A binder to this site on the DUF1801 domain-containing protein from the Terrabacteria group had to suit two kinds of chemistry at once. Aromatic and aliphatic side chains offered a surface to cover, but beside them lay polar and basic groups that are costly to bury without a partner.

Target sequence: MAAPTTVDEYMAALPPERRAAVEHLRQTVRAAAPEATETISYLMPAFRTHGQFLVSFAAFKNHYSLFPASEAVIEALGEALTPYLAGKGTIRFPADTPIPTAIVTKIVKVRLAENEARAASEEVGERPRIPARTHPSEV

Starting nanobody: DVQLVESGGGLVQPGGSLRLSCAASESIFSHFLMAWYRQGPGEQRELVAVIANAGDTPYADSVKGRFTISRDNAKNMVYLLMSNLRPEDTAVYYCNRDPNAPWGQGTQVTVSS

Structure prediction before any mutation:
Amino acid sequence: MAAPTTVDEYMAALPPERRAAVEHLRQTVRAAAPEATETISYLMPAFRTHGQFLVSFAAFKNHYSLFPASEAVIEALGEALTPYLAGKGTIRFPADTPIPTAIVTKIVKVRLAENEARAASEEVGERPRIPARTHPSEV
Amino acid sequence: DVQLVESGGGLVQPGGSLRLSCAASESIFSHFLMAWYRQGPGEQRELVAVIANAGDTPYADSVKGRFTISRDNAKNMVYLLMSNLRPEDTAVYYCNRDPNAPWGQGTQVTVSS
């Protein structure tokens, strides 16, 4: 089997301590977003809701990465997220400390709310409608 | 809505090397993951390598140890260094942030056997 097609396959290739941490991330996401569908995306464990990317995560040599740190996630978590931000859009948890479950849970819930909002907007936008700019209406 | 320009493809013998380049607009480049995809003759487009803004790099198993993805955040460039090339690496190579975004023209890599 050349590349993992399931999260279980991805996990099997990890050293035991990395596997335990990624399993913890996996279960934290499941608890926070029980309707999410588990898959492999970007060559990493990923979850989707409402047909949209929710989060992905992976183990690396000295850290675990969680994606994405959207603007909504950054705003909602504020200073609590600052120690873990890497670049724009990446959250890193050092491998030598426990992954903070409460932070991961909040990230997932913010992402879930973003996907729910996008799905509601896409339902409205998918039907041909008279746009507000051609027939202005009160908001 | 990202303007993407791939370059650096060409004809190369088996065992050879090529370096692909991808230029993208700052707004999309600096937020998320960037990736290289490829589409071989008669095949579906497949994900080859991923790079996060911070430099994290997952690879497809078929290219691990042979390909290296990298980025220059100051220039909004993504690169794919391909070494030990094989005939099965023959494809049009594309960069993108995700498969639902508009695609560039790609760059042809041909490895003659």
């Amino acid at each position: 089997m050349a590349a993992p097609t399931t999260v279980d396959e991805y996990m099997a290739a990890l050293p035991p301590e990395r596997r335990a941490a990624v399993e913890h991330l996996r279960q934290t996401v499941r608890a926070a977003a029980p309707e999410a569908t588990e898959t492999i995306s970007y060559l990493m464990p990923a979850f989707r809701t409402h047909g949209q990317f929710l989060v992905s995560f992976a183990a690396f040599k000295n850290h675990y990465s969680l994606f994405p740190a959207s603007e909504a996630v950054i705003e909602a978590l504020g200073e609590a997220l600052t120690p873990y931000l890497a670049g724009k859009g990446t959250i890193r948890f050092p491998a030598d400390t426990p992954i903070p479950t409460a932070i991961v849970t909040k990230i997932v819930k913010v992402r879930l709310a973003e996907n729910e909002a996008r799905a509601a907007s896409e339902e409205v936008g998918e039907r041909p409608r008279i746009p507000a700019r051609t027939h202005p209406s009160e908001v | 809505d990202v303007q993407l320009v791939e370059s650096g493809g060409g004809l190369v013998q088996p065992g050879g090397s090529l370096r692909l380049s991808c230029a993208a607009s700052e707004s999309i480049f600096s937020h998320f993951l960037m990736a290289w995809y490829r589409q071989g003759p008669g095949e579906q487009r497949e994900l080859v390598a991923v790079i996060a803004n911070a430099g994290d790099t997952p690879y497809a198993d078929s290219v691990k140890g042979r390909f290296t993805i990298s980025r220059d955040n100051a220039k909004n460039m993504v690169y794919l260094l391909m070494s030990n090339l094989r005939p099965e690496d023959t494809a049009v190579y594309y960069c993108n942030r995700d498969p639902n975004a508009p695609w560039g023209q790609g760059t042809q890599v041909t490895v003659s056997s």

Residues were numbered sequentially along each chain, without an antibody numbering scheme. All structures and effects were computed, and none was measured by experiment.

In the starting model, the binder's Phe32 and Leu33 (CDR1), Leu47 (framework), and Val50, Ala52 and Pro58 (CDR2) covered a largely nonpolar patch formed by the target's Tyr42, Leu43, Met44, Phe60, Phe67 and Pro68. The binder's Asn53, Ala54 and Asp56, also in CDR2, made polar contacts. Each round tested a binder mutation against the incumbent, the best design up to that point.

In round 1, F32A was expected to weaken binding. Phe32 in CDR1 had rested against the target's Pro68, and the alanine variant could not be docked with confidence. Aromatic rings pair well with the flat face of proline, and a methyl group probably left too little surface to do the same.

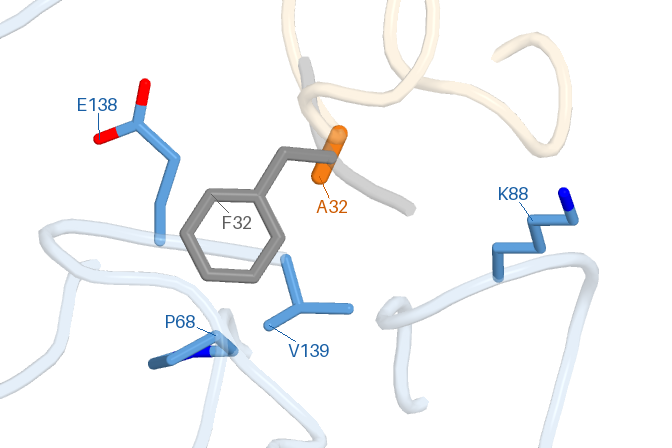
F32A near target Pro68 and Lys88, with the old side chain in gray, the new one in orange and target residues in blue. Dashes in these pictures mark polar contacts in a single prediction; a bond that most other predictions lack is treated as absent in the text.

In round 2, N53Y left the predicted affinity about where it was. Asn53 in CDR2 had touched the target's Gly87 and Lys88 and hydrogen-bonded to the Lys88 backbone. Tyrosine kept only the packing against Lys88, which may have been enough to offset the lost bond. Asparagine was retained.

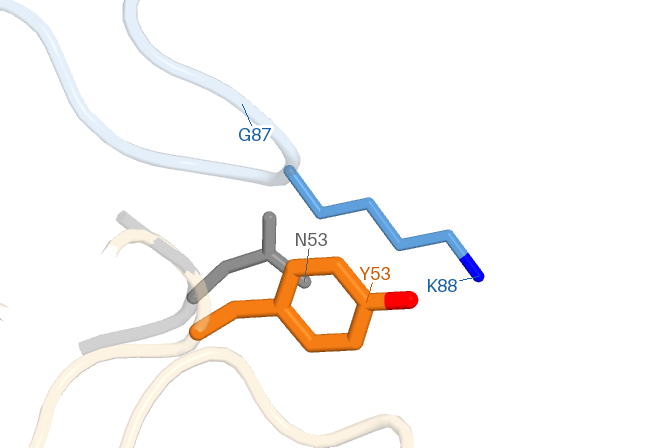
N53Y beside target Gly87 and Lys88.

For D98V, in round 3, the computed outcome was a large loss of binding. Asp98 in CDR3 had only grazed the target's Tyr42, yet valine left no reliable pose. So slight a contact did not explain the result. The aspartate may have helped shape CDR3 in a way that a nonpolar, β-branched residue could not.

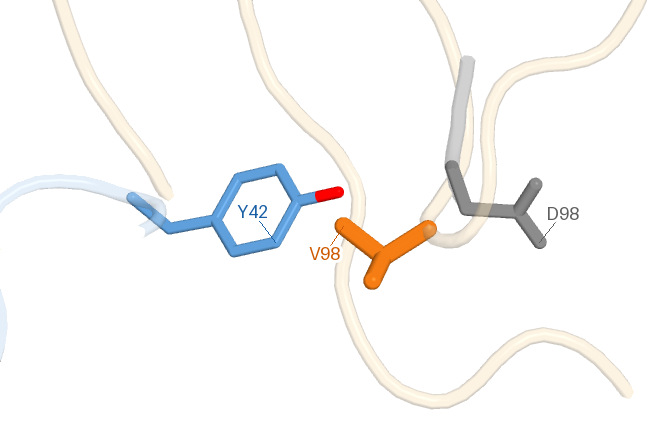
D98V near target Tyr42.

Round 4 compared P58V with the incumbent, and its modelled binding was judged far better. At this CDR2 position, valine met the same target residues as proline had: Leu43, Met44 and Phe60. The gain therefore seemed to lie in the quality of the fit, with branched methyl groups perhaps filling this hydrophobic spot more snugly, or the backbone relaxing once free of the ring. P58V was carried forward.

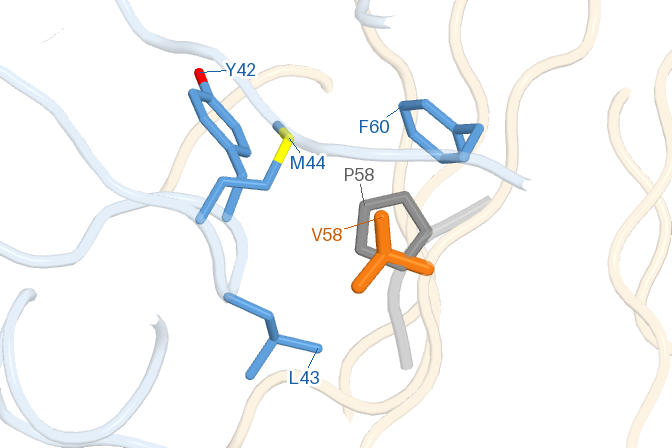
P58V among target Tyr42, Leu43, Met44 and Phe60.

V58A, in round 5, was predicted to weaken binding. Alanine still reached the target's Leu43 but fell short of Met44 and Phe60. Together with the previous round, this suggested that the position needed both enough nonpolar bulk and a suitable shape. Valine stayed.

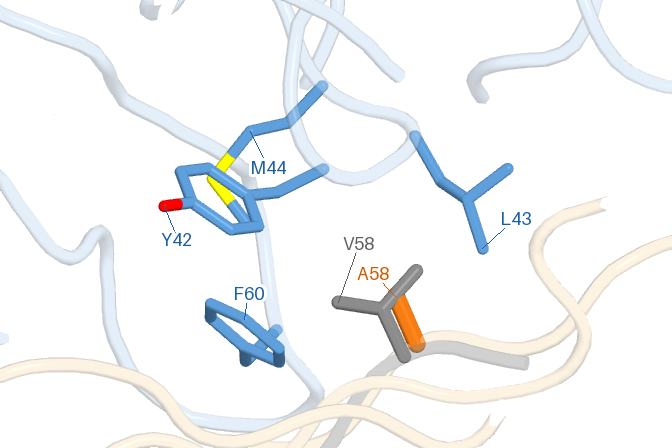
V58A with target Tyr42, Leu43, Met44 and Phe60.

In round 6, D98M lowered the predicted affinity. Where aspartate had hardly met the target, methionine lay against its Tyr42 and Phe53. Elsewhere, the binder's Trp103 picked up the target's His135, while the binder's Phe32 lost a contact it had by then with Phe53. Methionine may have displaced useful packing, but since valine had also fared poorly, a structural role for aspartate was the simpler inference.

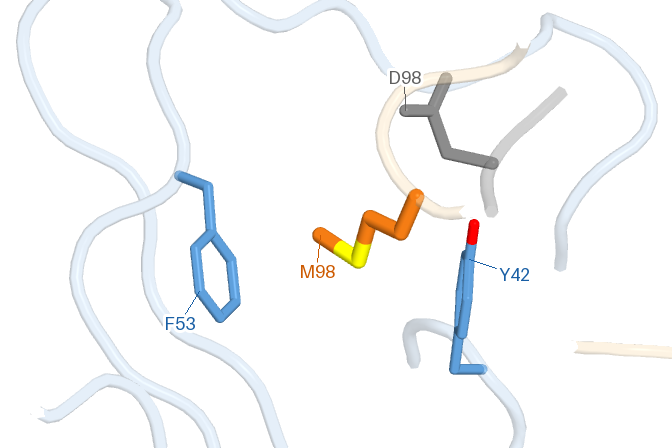
D98M beside target Tyr42 and Phe53.

The modelled outcome for L33N, in round 7, was a heavy loss relative to the incumbent. Leu33 in CDR1 had packed against the rings of the target's Tyr42 and Phe67, and with asparagine no dependable complex emerged. The two side chains are similar in size, so the likely cause was the cost of placing a polar amide between nonpolar surfaces.

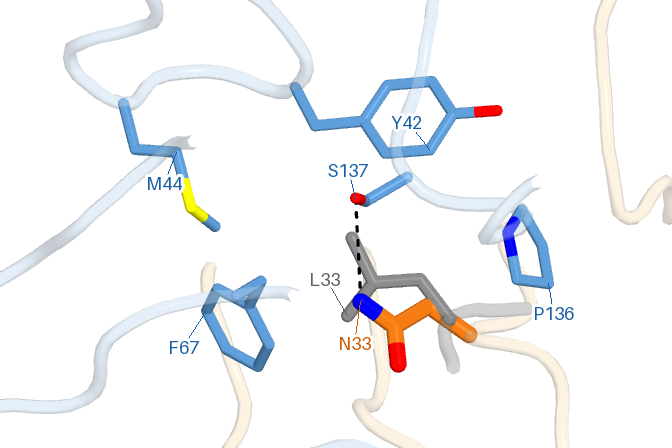
L33N near target Tyr42, Met44 and Phe67.

The R97F variant of round 8 was judged worse in computed binding. Arg97 in CDR3 had hydrogen-bonded to the target's Tyr42 through its own backbone. Phenylalanine preserved that bond, but the binder shifted on the target. The arginine side chain may thus have helped set the pose indirectly, although the contacts did not show how.

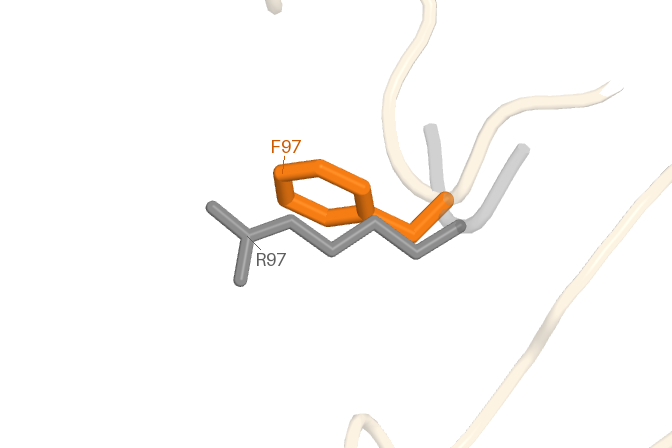
R97F, with no target residue close enough to be drawn.

In round 9, A52L was expected to improve binding. Both alanine and leucine at this CDR2 position packed against the target's Phe67. The larger aliphatic side chain presumably filled spare room beside the ring and buried more nonpolar surface. A52L joined P58V in the incumbent.

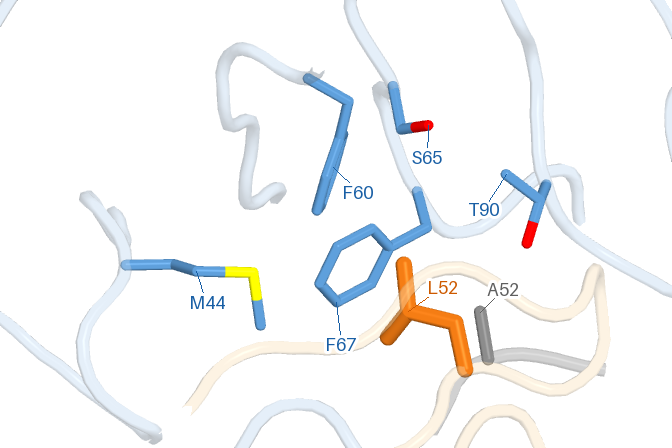
A52L among target Met44, Phe60, Ser65, Phe67 and Thr90.

T57P, in round 10, raised the predicted affinity. Neither threonine nor proline at this CDR2 position did more than brush the target's Phe60, although the binder's framework Asp61 gained a contact with the target's Ala2. Proline restricts the backbone, and it may have steadied the segment between the binder's Asp56 and Val58. The mutation was kept.

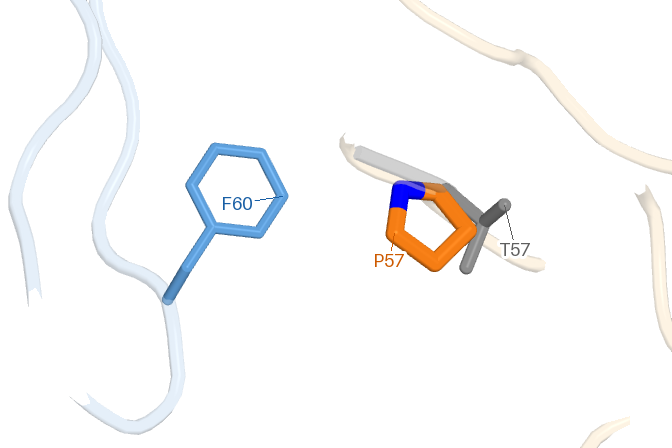
T57P near target Phe60.

For Y59W, in round 11, the computed result was a loss of binding. Tyr59 in CDR2 had been at the edge of the interface, only just reaching the target's Leu43, and tryptophan did no more. The larger ring brought no new packing, and the contacts left the decline unexplained.

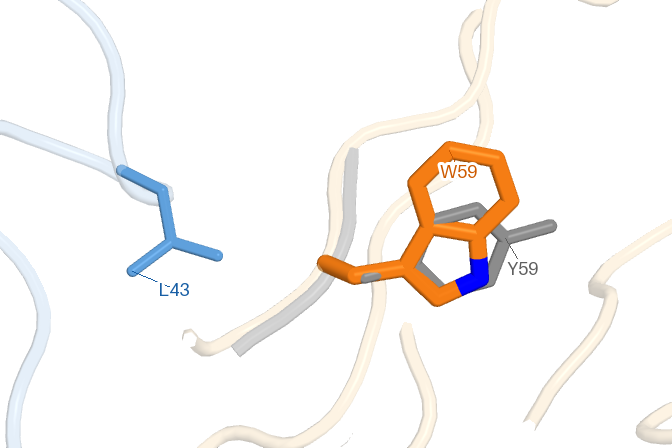
Y59W near target Leu43.

Round 12 set A54S against the incumbent, and its modelled binding was judged about equivalent. Like alanine, serine at this CDR2 position sat against the target's Ala86 and Thr90 and hydrogen-bonded through its backbone to Arg92. The binder's Asn53 gave up its contacts with Lys88 for a hydrogen bond to Thr90, and its Asp61 moved from the target's Ala2 to Met1. These exchanges apparently balanced out, and alanine remained.

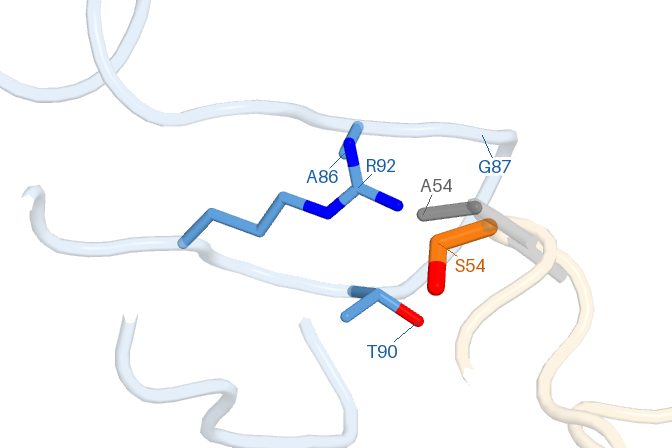
A54S with target Ala86, Gly87, Thr90 and Arg92.

In round 13, D56N was predicted to weaken binding severely. In the incumbent, Asp56 in CDR2 formed a salt bridge with the target's Arg92, hydrogen-bonded to His63 and Ser65, and packed against Phe60 and His63. The asparagine variant could not be placed confidently. Because the amide keeps nearly the same shape while losing the charge and turning an acceptor into a donor, the carboxylate itself appeared to be what this polar cluster required.

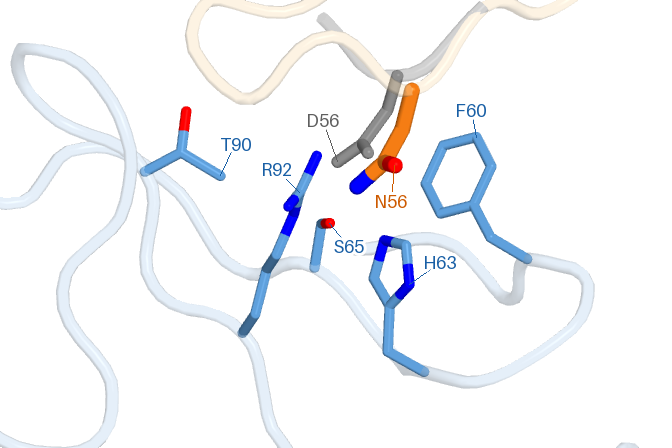
D56N, laid onto the earlier design's pose, among target Phe60, His63, Ser65, Thr90 and Arg92.

Y59K, in round 14, reduced the predicted affinity. Lysine, like tyrosine, made only glancing contact with the target's Leu43. With a larger ring and a flexible cation both scoring lower despite unchanged contacts, tyrosine may have mattered mainly for supporting the nanobody's own structure around CDR2.

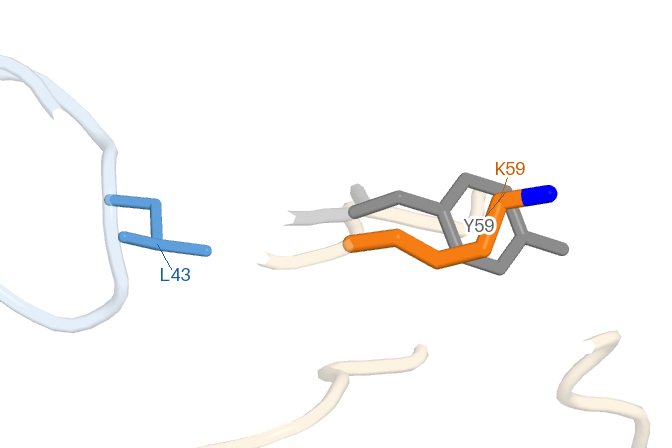
Y59K near target Leu43.

The computed binding outcome for P99T, in round 15, was essentially a draw. Pro99 in CDR3 had packed against the target's Tyr42, whereas threonine scarcely reached it. That packing seemed to contribute little, and the incumbent kept its proline.

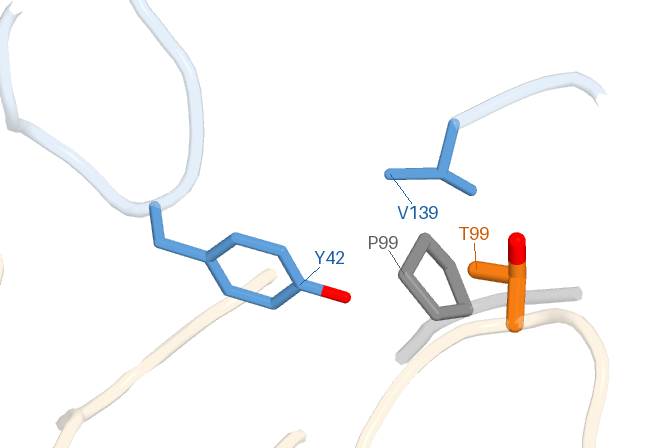
P99T near target Tyr42 and Val139.

The best design overall was the incumbent from round 10, carrying A52L, T57P and P58V, all in CDR2. Its predicted binding was far better than that of the starting nanobody, and its interface was modelled with confidence. In that model, Leu52 reached the target's Phe60 as well as Phe67.

Final sequence: DVQLVESGGGLVQPGGSLRLSCAASESIFSHFLMAWYRQGPGEQRELVAVILNAGDPVYADSVKGRFTISRDNAKNMVYLLMSNLRPEDTAVYYCNRDPNAPWGQGTQVTVSS

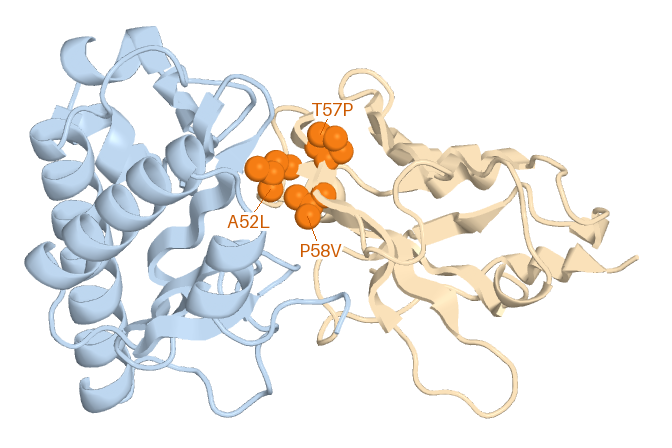
The final complex, with the target in pale blue, the binder in pale orange and the side chains that differ from the start as orange spheres.

Overall, the predictions favored close nonpolar packing alongside a well-placed negative charge. On the binder, that meant an aromatic ring at position 32 against the target's Phe53, Phe67 and Pro68, leucine at 33 against Tyr42 and Phe67, leucine at 52 against Phe60 and Phe67, and valine at 58 against Leu43, Met44 and Phe60. Aspartate at 56 answered the target's His63, Ser65 and Arg92. The binder's Leu47 and Val50 also covered Tyr42 but were not varied.

Where side chains had little direct contact, the predictions preferred the binder's Pro57, Tyr59, Arg97 and Asp98, possibly for their effect on loop shape, while positions 53, 54 and 99 tolerated the substitutions tried. They disfavored trimming position 32 or 58 to alanine, making 33 polar, neutralizing 56, replacing Tyr59 with tryptophan or lysine, and putting hydrophobic residues at 97 or 98, even where this created new contacts.